Substitutions in a nanobody against an ASCH domain-containing protein

Our target was an ASCH domain-containing protein from Actinomycetes: MSTATTPSPVRQLTPLSELRVLSVKQPWAWQIFHDGKDIENRLLPIGNYRGPVAIFAPAHPDVAALRQLPSSIRRERRFEVGAVIGVANLVDSHDASWCGADEYGNALRMCSPWALRGQQHLVLTDPIALREPVEARGRRGLWRVGPGLLGRILEQLG

We began with this nanobody, numbered sequentially along its chain: QVQLQESGGGLVQPGGSLRLSCAASGFTFSSYIMSWVRQAPGEGREWVSSISLVGGYTYYADSVKGRFTIARDNVKNTLYLLMDSLKSDDTAVYYCARPERVPRNGFIDYWGQGTQVTVSS

Structure prediction before any mutation:
């Protein structure tokens, strides 16, 4: 049966108490908050969570990406590591085979200049950089924030 | 109103260089990724290059990588395309574009009027 899908009611926002943490190496983490990076690329799907995410920069940066930054940015920036540097909203995740298509499946461009072919595109919106990085210990993937870290992050958001 | 005005096109010989400019107004320029797109006669539009908000990331189509350089000046609200080692295949109208994400992972592009680049011997 082919029927038009009725739009769902506006999705209720996931509360900040459900905050997850997403590890993103520097300088890519800085670029989410300061350079308009709206896609995080992953080789594997990230699961079904959608909602607020804290961006954690692990201790070891992407050295190749650092070297490719313009020297004016490299010289004037200190890229924080081992810390949460901001919060954003994870609103979508899709693979490259669906990226840039309209609702009828017609091919368009990639969903973002930040998107890479052949990868999952985690769509991030509404980035808010923390005034001060919040030191944390990193984990792989997308993990739940503990109450201590959550409290320190929330202090800067409100 | 979003306004994008390209300039700097012209006629050059193969191997020559040009610098295109795009004056932007009507929006907060430094808050948007900017792109160059070109359209050769009888062809569809081809994405050329993009630059992030403060220039920390630049991205190029394979056909121009190594020859073209995108840059921006957020104080002057101006986007640039430095074109070196020009080939006849680079002949096109070049457009400054402001891609804007819309729901369903699509884009609305705001375009300038374009500037003609002609590479011929």
């Amino acid at each position: 049966m082919s029927t038009a899908t009725t739009p769902s009611p506006v999705r209720q926002l996931t509360p900040l108490s459900e905050l997850r943490v997403l590890s993103v190496k520097q300088p890519w983490a800085w670029q989410i908050f300061h350079d308009g990076k709206d896609i995080e690329n992953r080789l594997l799907p990230i699961g079904n969570y959608r909602g607020p995410v804290a961006i954690f920069a692990p201790a070891h940066p992407d050295v190749a990406a650092l070297r490719q930054l313009p020297s004016s940015i490299r010289r004037e920036r200190r890229f924080e590591v081992g810390a949460v540097i901001g919060v954003a909203n994870l609103v979508d995740s899709h693979d490259a085979s669906w990226c840039g298509a309209d609702e009828y499946g017609n091919a368009l461009r990639m969903c973002s200049p930040w998107a890479l072919r052949g990868q999952q595109h985690l769509v991030l919106t509404d980035p808010i950089a923390l005034r001060e990085p919040v030191e944390a210990r990193g984990r792989r993937g997308l993990w739940r924030v503990g109450p201590g870290l959550l409290g320190r992050i929330l202090e800067q958001l409100g | 109103q979003v306004q994008l005005q390209e300039s700097g096109g012209g006629l050059v010989q193969p191997g020559g260089s040009l610098r295109l400019s795009c004056a932007a107004s009507g929006f907060t320029f430094s808050s948007y990724i900017m792109s160059w797109v070109r359209q050769a006669p009888g062809e569809g539009r081809e994405w050329v290059s993009s630059i992030s908000l403060v220039g920390g990331y630049t991205y190029y189509a394979d056909s121009v990588k190594g020859r073209f350089t995108i840059a921006r000046d957020n104080v002057k609200n101006t986007l640039y395309l430095l074109m070196d080692s020009l080939k006849s295949d680079d002949t096109a109208v070049y457009y400054c574009a402001r891609p804007e994400r819309v729901p369903r992972n699509g884009f609305i592009d705001y375009w300038g009027q374009g500037t003609q680049v002609t590479v011929s011997s």

Every structure and every effect on binding described here came from computational prediction, not from a laboratory test.

The first variant carried R104→K in the binder's CDR3 loop, and we noted that predicted binding stayed put. Neither arginine nor lysine held a steady contact with the target, although binder Y59 now leaned on target P113. One long, positively charged side chain apparently stood in for another. The parent sequence, meaning the best design so far, remained as it was.

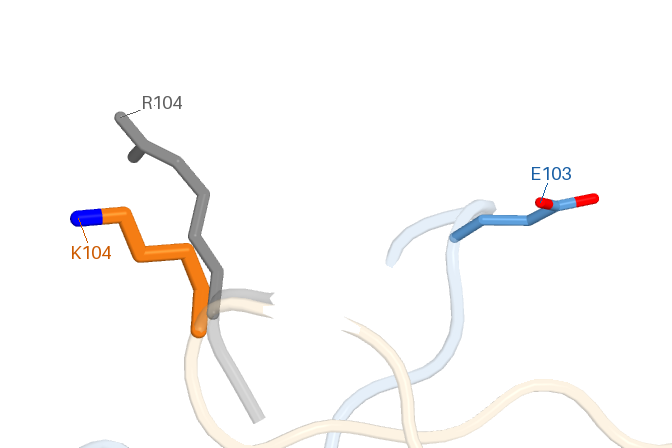
R104→K near target E103, with the old side chain in gray, the new one in orange and the target in blue. Only one of the repeated predictions is pictured each time, with dashes for its possible hydrogen bonds; the text counts only contacts that most of the models share.

Next came S50→F in CDR2, and of the two, parent sequence and variant, the better predicted binder was the variant. Serine and phenylalanine both rested against target P113. An aromatic face suits a proline ring, so phenylalanine probably made more of the same contact than a small polar side chain could. F50 was carried forward.

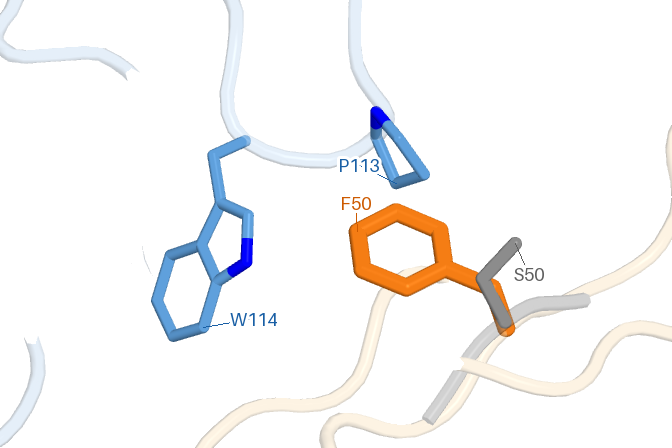
S50→F beside target P113 and W114.

The bottom line on Y59→F/F107→Y was improved predicted binding. Binder position 59, in CDR2, had no steady target contact with or without its hydroxyl. In CDR3, F107 had lain against target R109, C111, S112 and P113, whereas tyrosine only grazed R109. These contacts did not explain the gain, and neither substitution could be credited alone. Both entered the parent sequence.

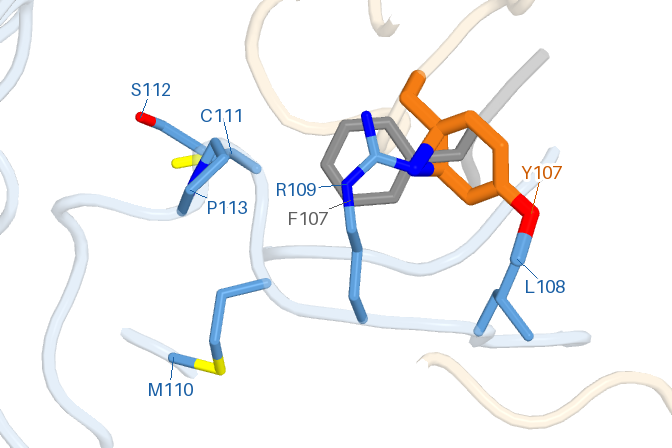
F107→Y with the target stretch from L108 to P113.

In terms of predicted binding, L53→W made the nanobody inferior to the parent sequence. This CDR2 leucine touched target D35 and G36 and hydrogen-bonded to D35 through its backbone. Tryptophan kept all that and reached target H34, while binder G106 gained a backbone hydrogen bond with target M110. But the binder shifted, suggesting that the bulky ring fitted only at a cost to the overall arrangement. Leucine stayed.

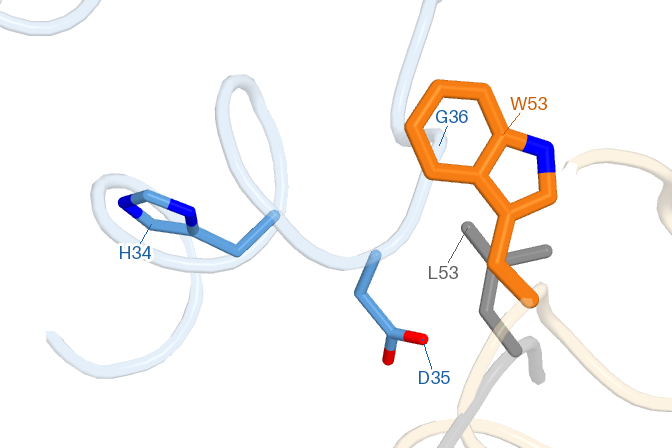
L53→W beside target H34, D35 and G36.

R104→T greatly weakened modelled binding. In the parent sequence, this CDR3 arginine only brushed target G100 and A101, and threonine only brushed target C111. The larger changes lay elsewhere: the pose moved, binder framework residue W47 left target R109, and binder R101 lost its salt bridge to target D38. Since lysine had been tolerated, length or positive charge at position 104 plausibly helped to seat the loop.

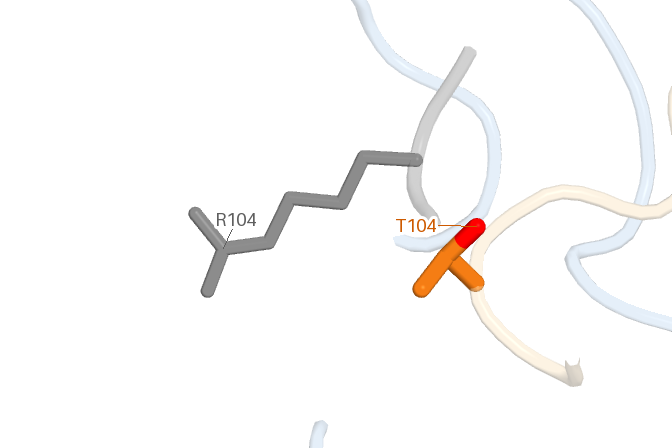
R104→T, with the old binder laid onto the new pose and no target residue near enough to draw.

If F50→I was applied, binding was expected to go down sharply. Isoleucine still met target P113, so no lost contact accounted for the drop. Taken with the serine result, this suggested that CDR2 benefited from the flat aromatic ring in particular, and that a branched hydrophobic side chain was no substitute.

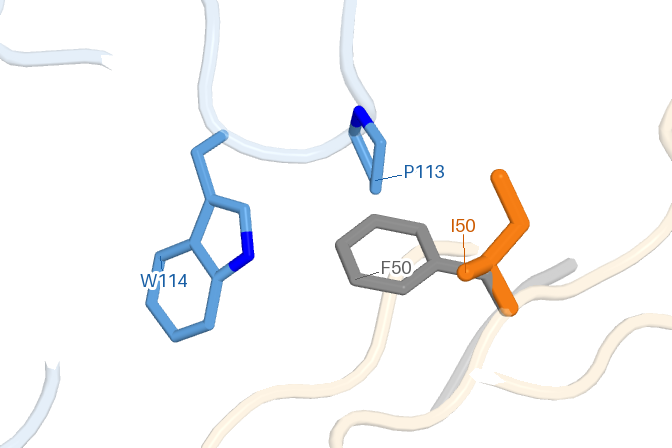
F50→I beside target P113 and W114.

For G56→N/E100→D, we noted that predicted binding went far down. Binder G56, in CDR2, had hydrogen-bonded through its backbone to target Q31 and D35, while binder E100, in CDR3, had no steady partner on the target. The variant could not be placed reliably, leaving no new contacts to read. Glycine may have allowed a close approach or a turn that asparagine disturbed, but either substitution could have been responsible.

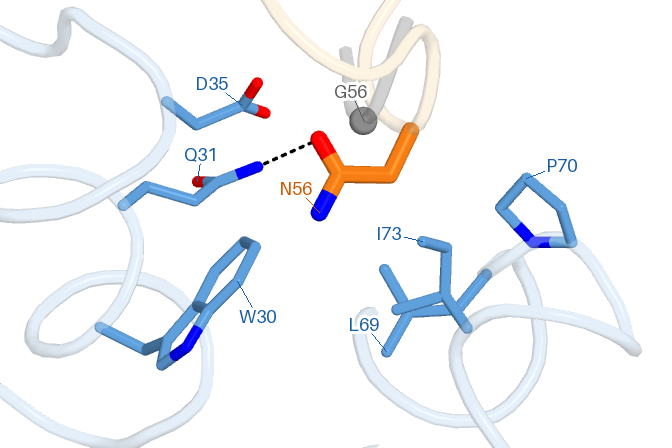
G56→N among target W30, Q31, D35, L69, P70 and I73.

Between the parent sequence and the CDR3 variant E100→Q/R101→Y, the better predicted binder was the parent sequence, by a wide margin. Binder position 100 again made no lasting contact. At 101, the salt bridge to target D38 gave way to a tyrosine lying against target V123. Losing that charge pair was a likely cause, though the two substitutions were never separated.

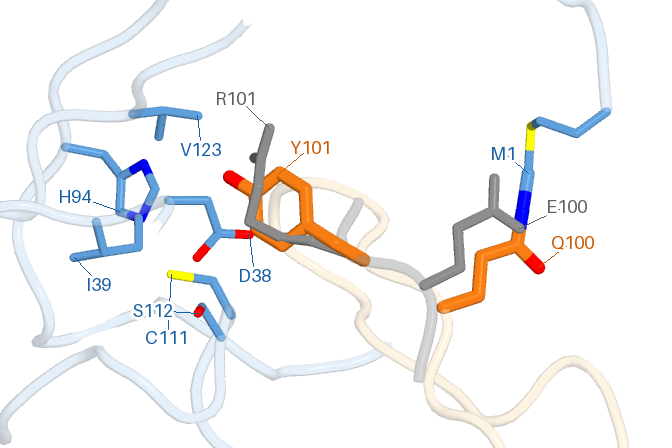
E100→Q/R101→Y with target residues including D38, H94, C111 and V123.

The bottom line on S52→G was poorer predicted binding. This CDR2 serine had hydrogen-bonded to target D35 and nestled against both D35 and W114; glycine scarcely reached either. Its neighbours adjusted: binder F50 met target W114, binder V54 traded its packing against target D35 for W30, and the backbone of binder Y57 bonded to D35. Those gains apparently did not repay the loss of the serine hydroxyl.

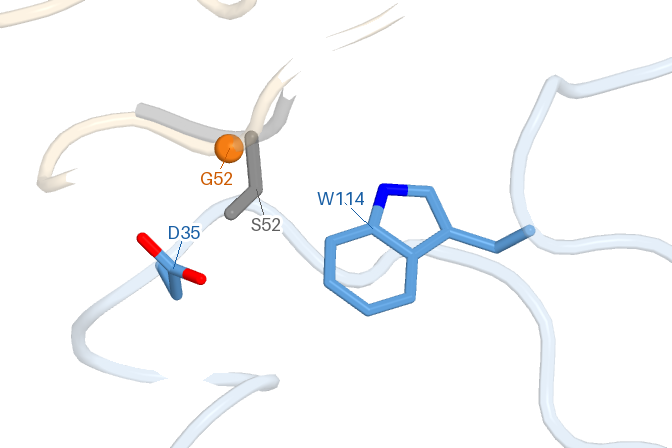
S52→G beside target D35 and W114.

As for I33→Y in CDR1, it left the binder far inferior to the parent sequence in computed binding. Isoleucine had sat against target P113. Tyrosine instead touched target G36 and hydrogen-bonded to its backbone and to target W114. Meanwhile the binder shifted, and its R101 lost the salt bridge to target D38. The longer side chain seemed to buy new bonds by displacing a better arrangement.

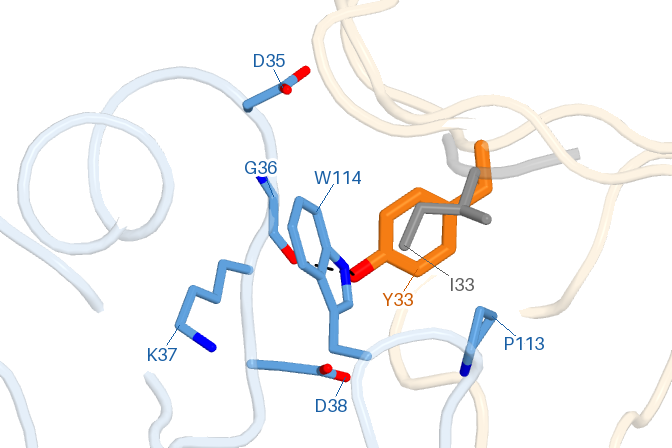
I33→Y with target D35 through D38, P113 and W114.

V54→N, in CDR2, substantially weakened predicted binding. The backbone hydrogen bond to target D35 survived, but valine's packing against that residue disappeared. Asparagine bonded to the backbone of target H34, and the pose changed. A polar amide must shed water to enter an interface, and its new bond may not have covered that cost.

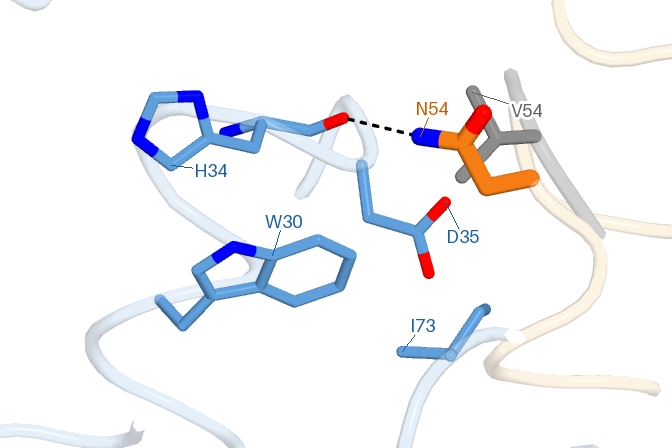
V54→N near target W30, H34, D35 and I73.

If S52→E was applied, binding was expected to fall steeply. No trustworthy pose emerged, so we could reason only from the old contacts. Glutamate would put a longer, negatively charged side chain where serine had fitted against target W114 and the acidic D35. Together with the glycine result, this pointed to a need for a small hydrogen-bond donor. The parent sequence was still the one that had gained F59 and Y107.

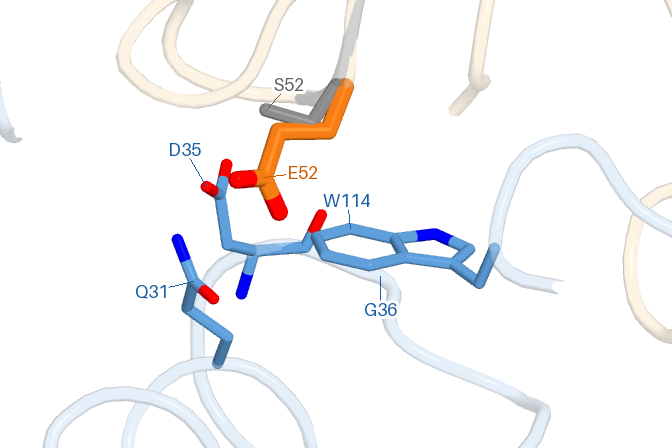
S52→E laid onto the earlier design's pose, with target Q31, D35, G36 and W114.

With G106→I in CDR3, we noted that predicted binding went up a great deal. Glycine had only skimmed target C111. Isoleucine settled against target M110 and C111, and its backbone hydrogen-bonded to the target's N106. The pose shifted, bringing binder F50 and F59 onto target M110, and F59 onto target P113 too, while binder W47 left target R109. The new side chain plausibly completed a hydrophobic cluster around the methionine. This variant became the parent sequence.

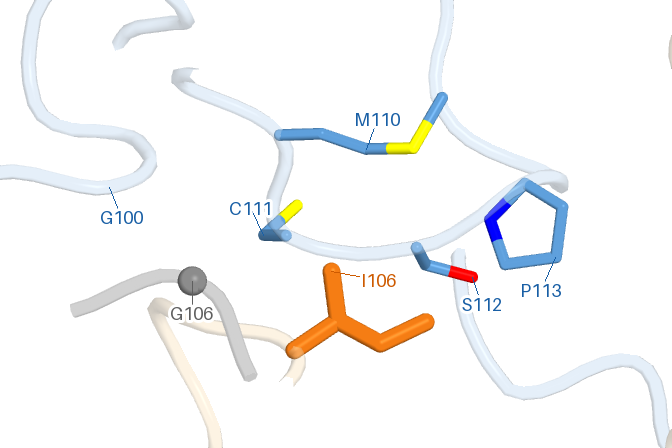
G106→I with target G100 and M110 through P113.

Of that parent sequence and its R104→Y variant, the far better predicted binder was the parent sequence. By now binder R104 had definite partners on the target: a salt bridge with D92, packing against H94 and a backbone hydrogen bond with G100. Tyrosine made only glancing contact with target D92, H94, C99 and C111. Binder I106 gained target P113, but binder F50, S52 and F59 lost their packing against target M110, D35 and P113, respectively. A preference for a long, positive side chain would fit the lysine, threonine and tyrosine results alike.

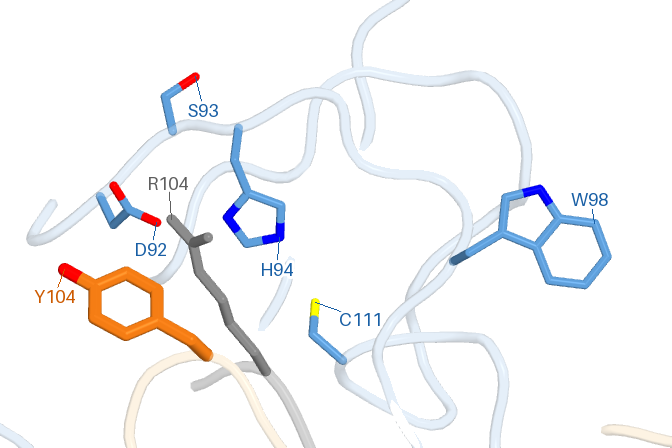
R104→Y near target D92, S93, H94, W98 and C111.

The bottom line on N105→R, also in CDR3, was poorer modelled binding. Asparagine had fitted against target G100 and N106, hydrogen-bonding to the latter. Arginine merely grazed target G100, A101, M110 and C111, and binder R101 and I106 both lost their packing against C111. Arginine was probably too long for the niche, and asparagine stayed.

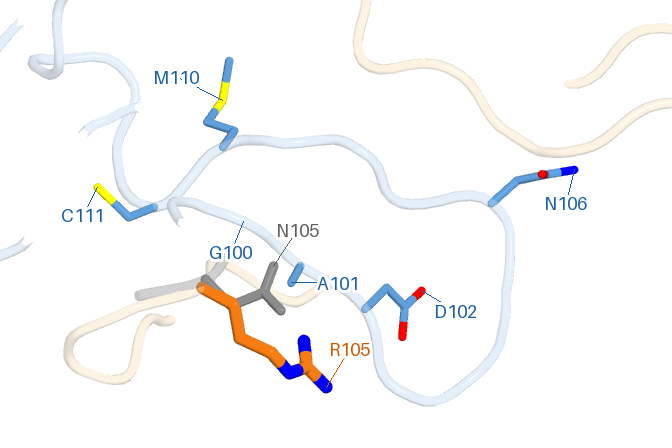
N105→R among target G100, A101, D102, N106, M110 and C111.

The best design overall carried S50→F/Y59→F/G106→I/F107→Y. Its interface was modelled with confidence, and it was predicted to bind far better than the starting nanobody: QVQLQESGGGLVQPGGSLRLSCAASGFTFSSYIMSWVRQAPGEGREWVSFISLVGGYTFYADSVKGRFTIARDNVKNTLYLLMDSLKSDDTAVYYCARPERVPRNIYIDYWGQGTQVTVSS

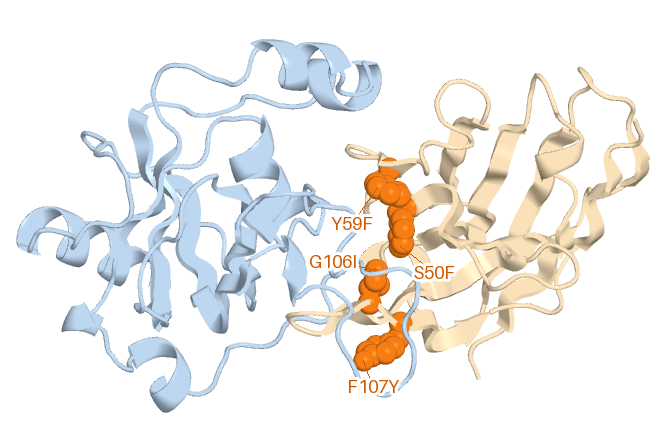
The whole final complex, with the target in pale blue, the binder in pale orange and the side chains that differ from the start as orange spheres.

So what did this target want? Around target D35, the predictions favored a close-fitting CDR2, with a small hydrogen-bond donor at 52, aliphatic residues at 53 and 54, and probably glycine at 56. Over target M110, P113 and W114, they favored hydrophobic cover: an aromatic ring at binder position 50 and isoleucines at 33 and 106, accompanied by Y57 and F59. In CDR3, they favored long, positive side chains at 104 and probably 101, facing target D92 and D38, and a compact polar residue at 105.

The predictions argued against large aromatics at 33, 53 and 104, isoleucine at 50, glycine or an acid at 52, asparagine at 54, threonine at 104 and arginine at 105. Added contacts alone were no guarantee of better predicted binding, and the favored design gained hydrophobic packing while keeping both the hydrogen bonds to target D35 and the salt bridge to target D38.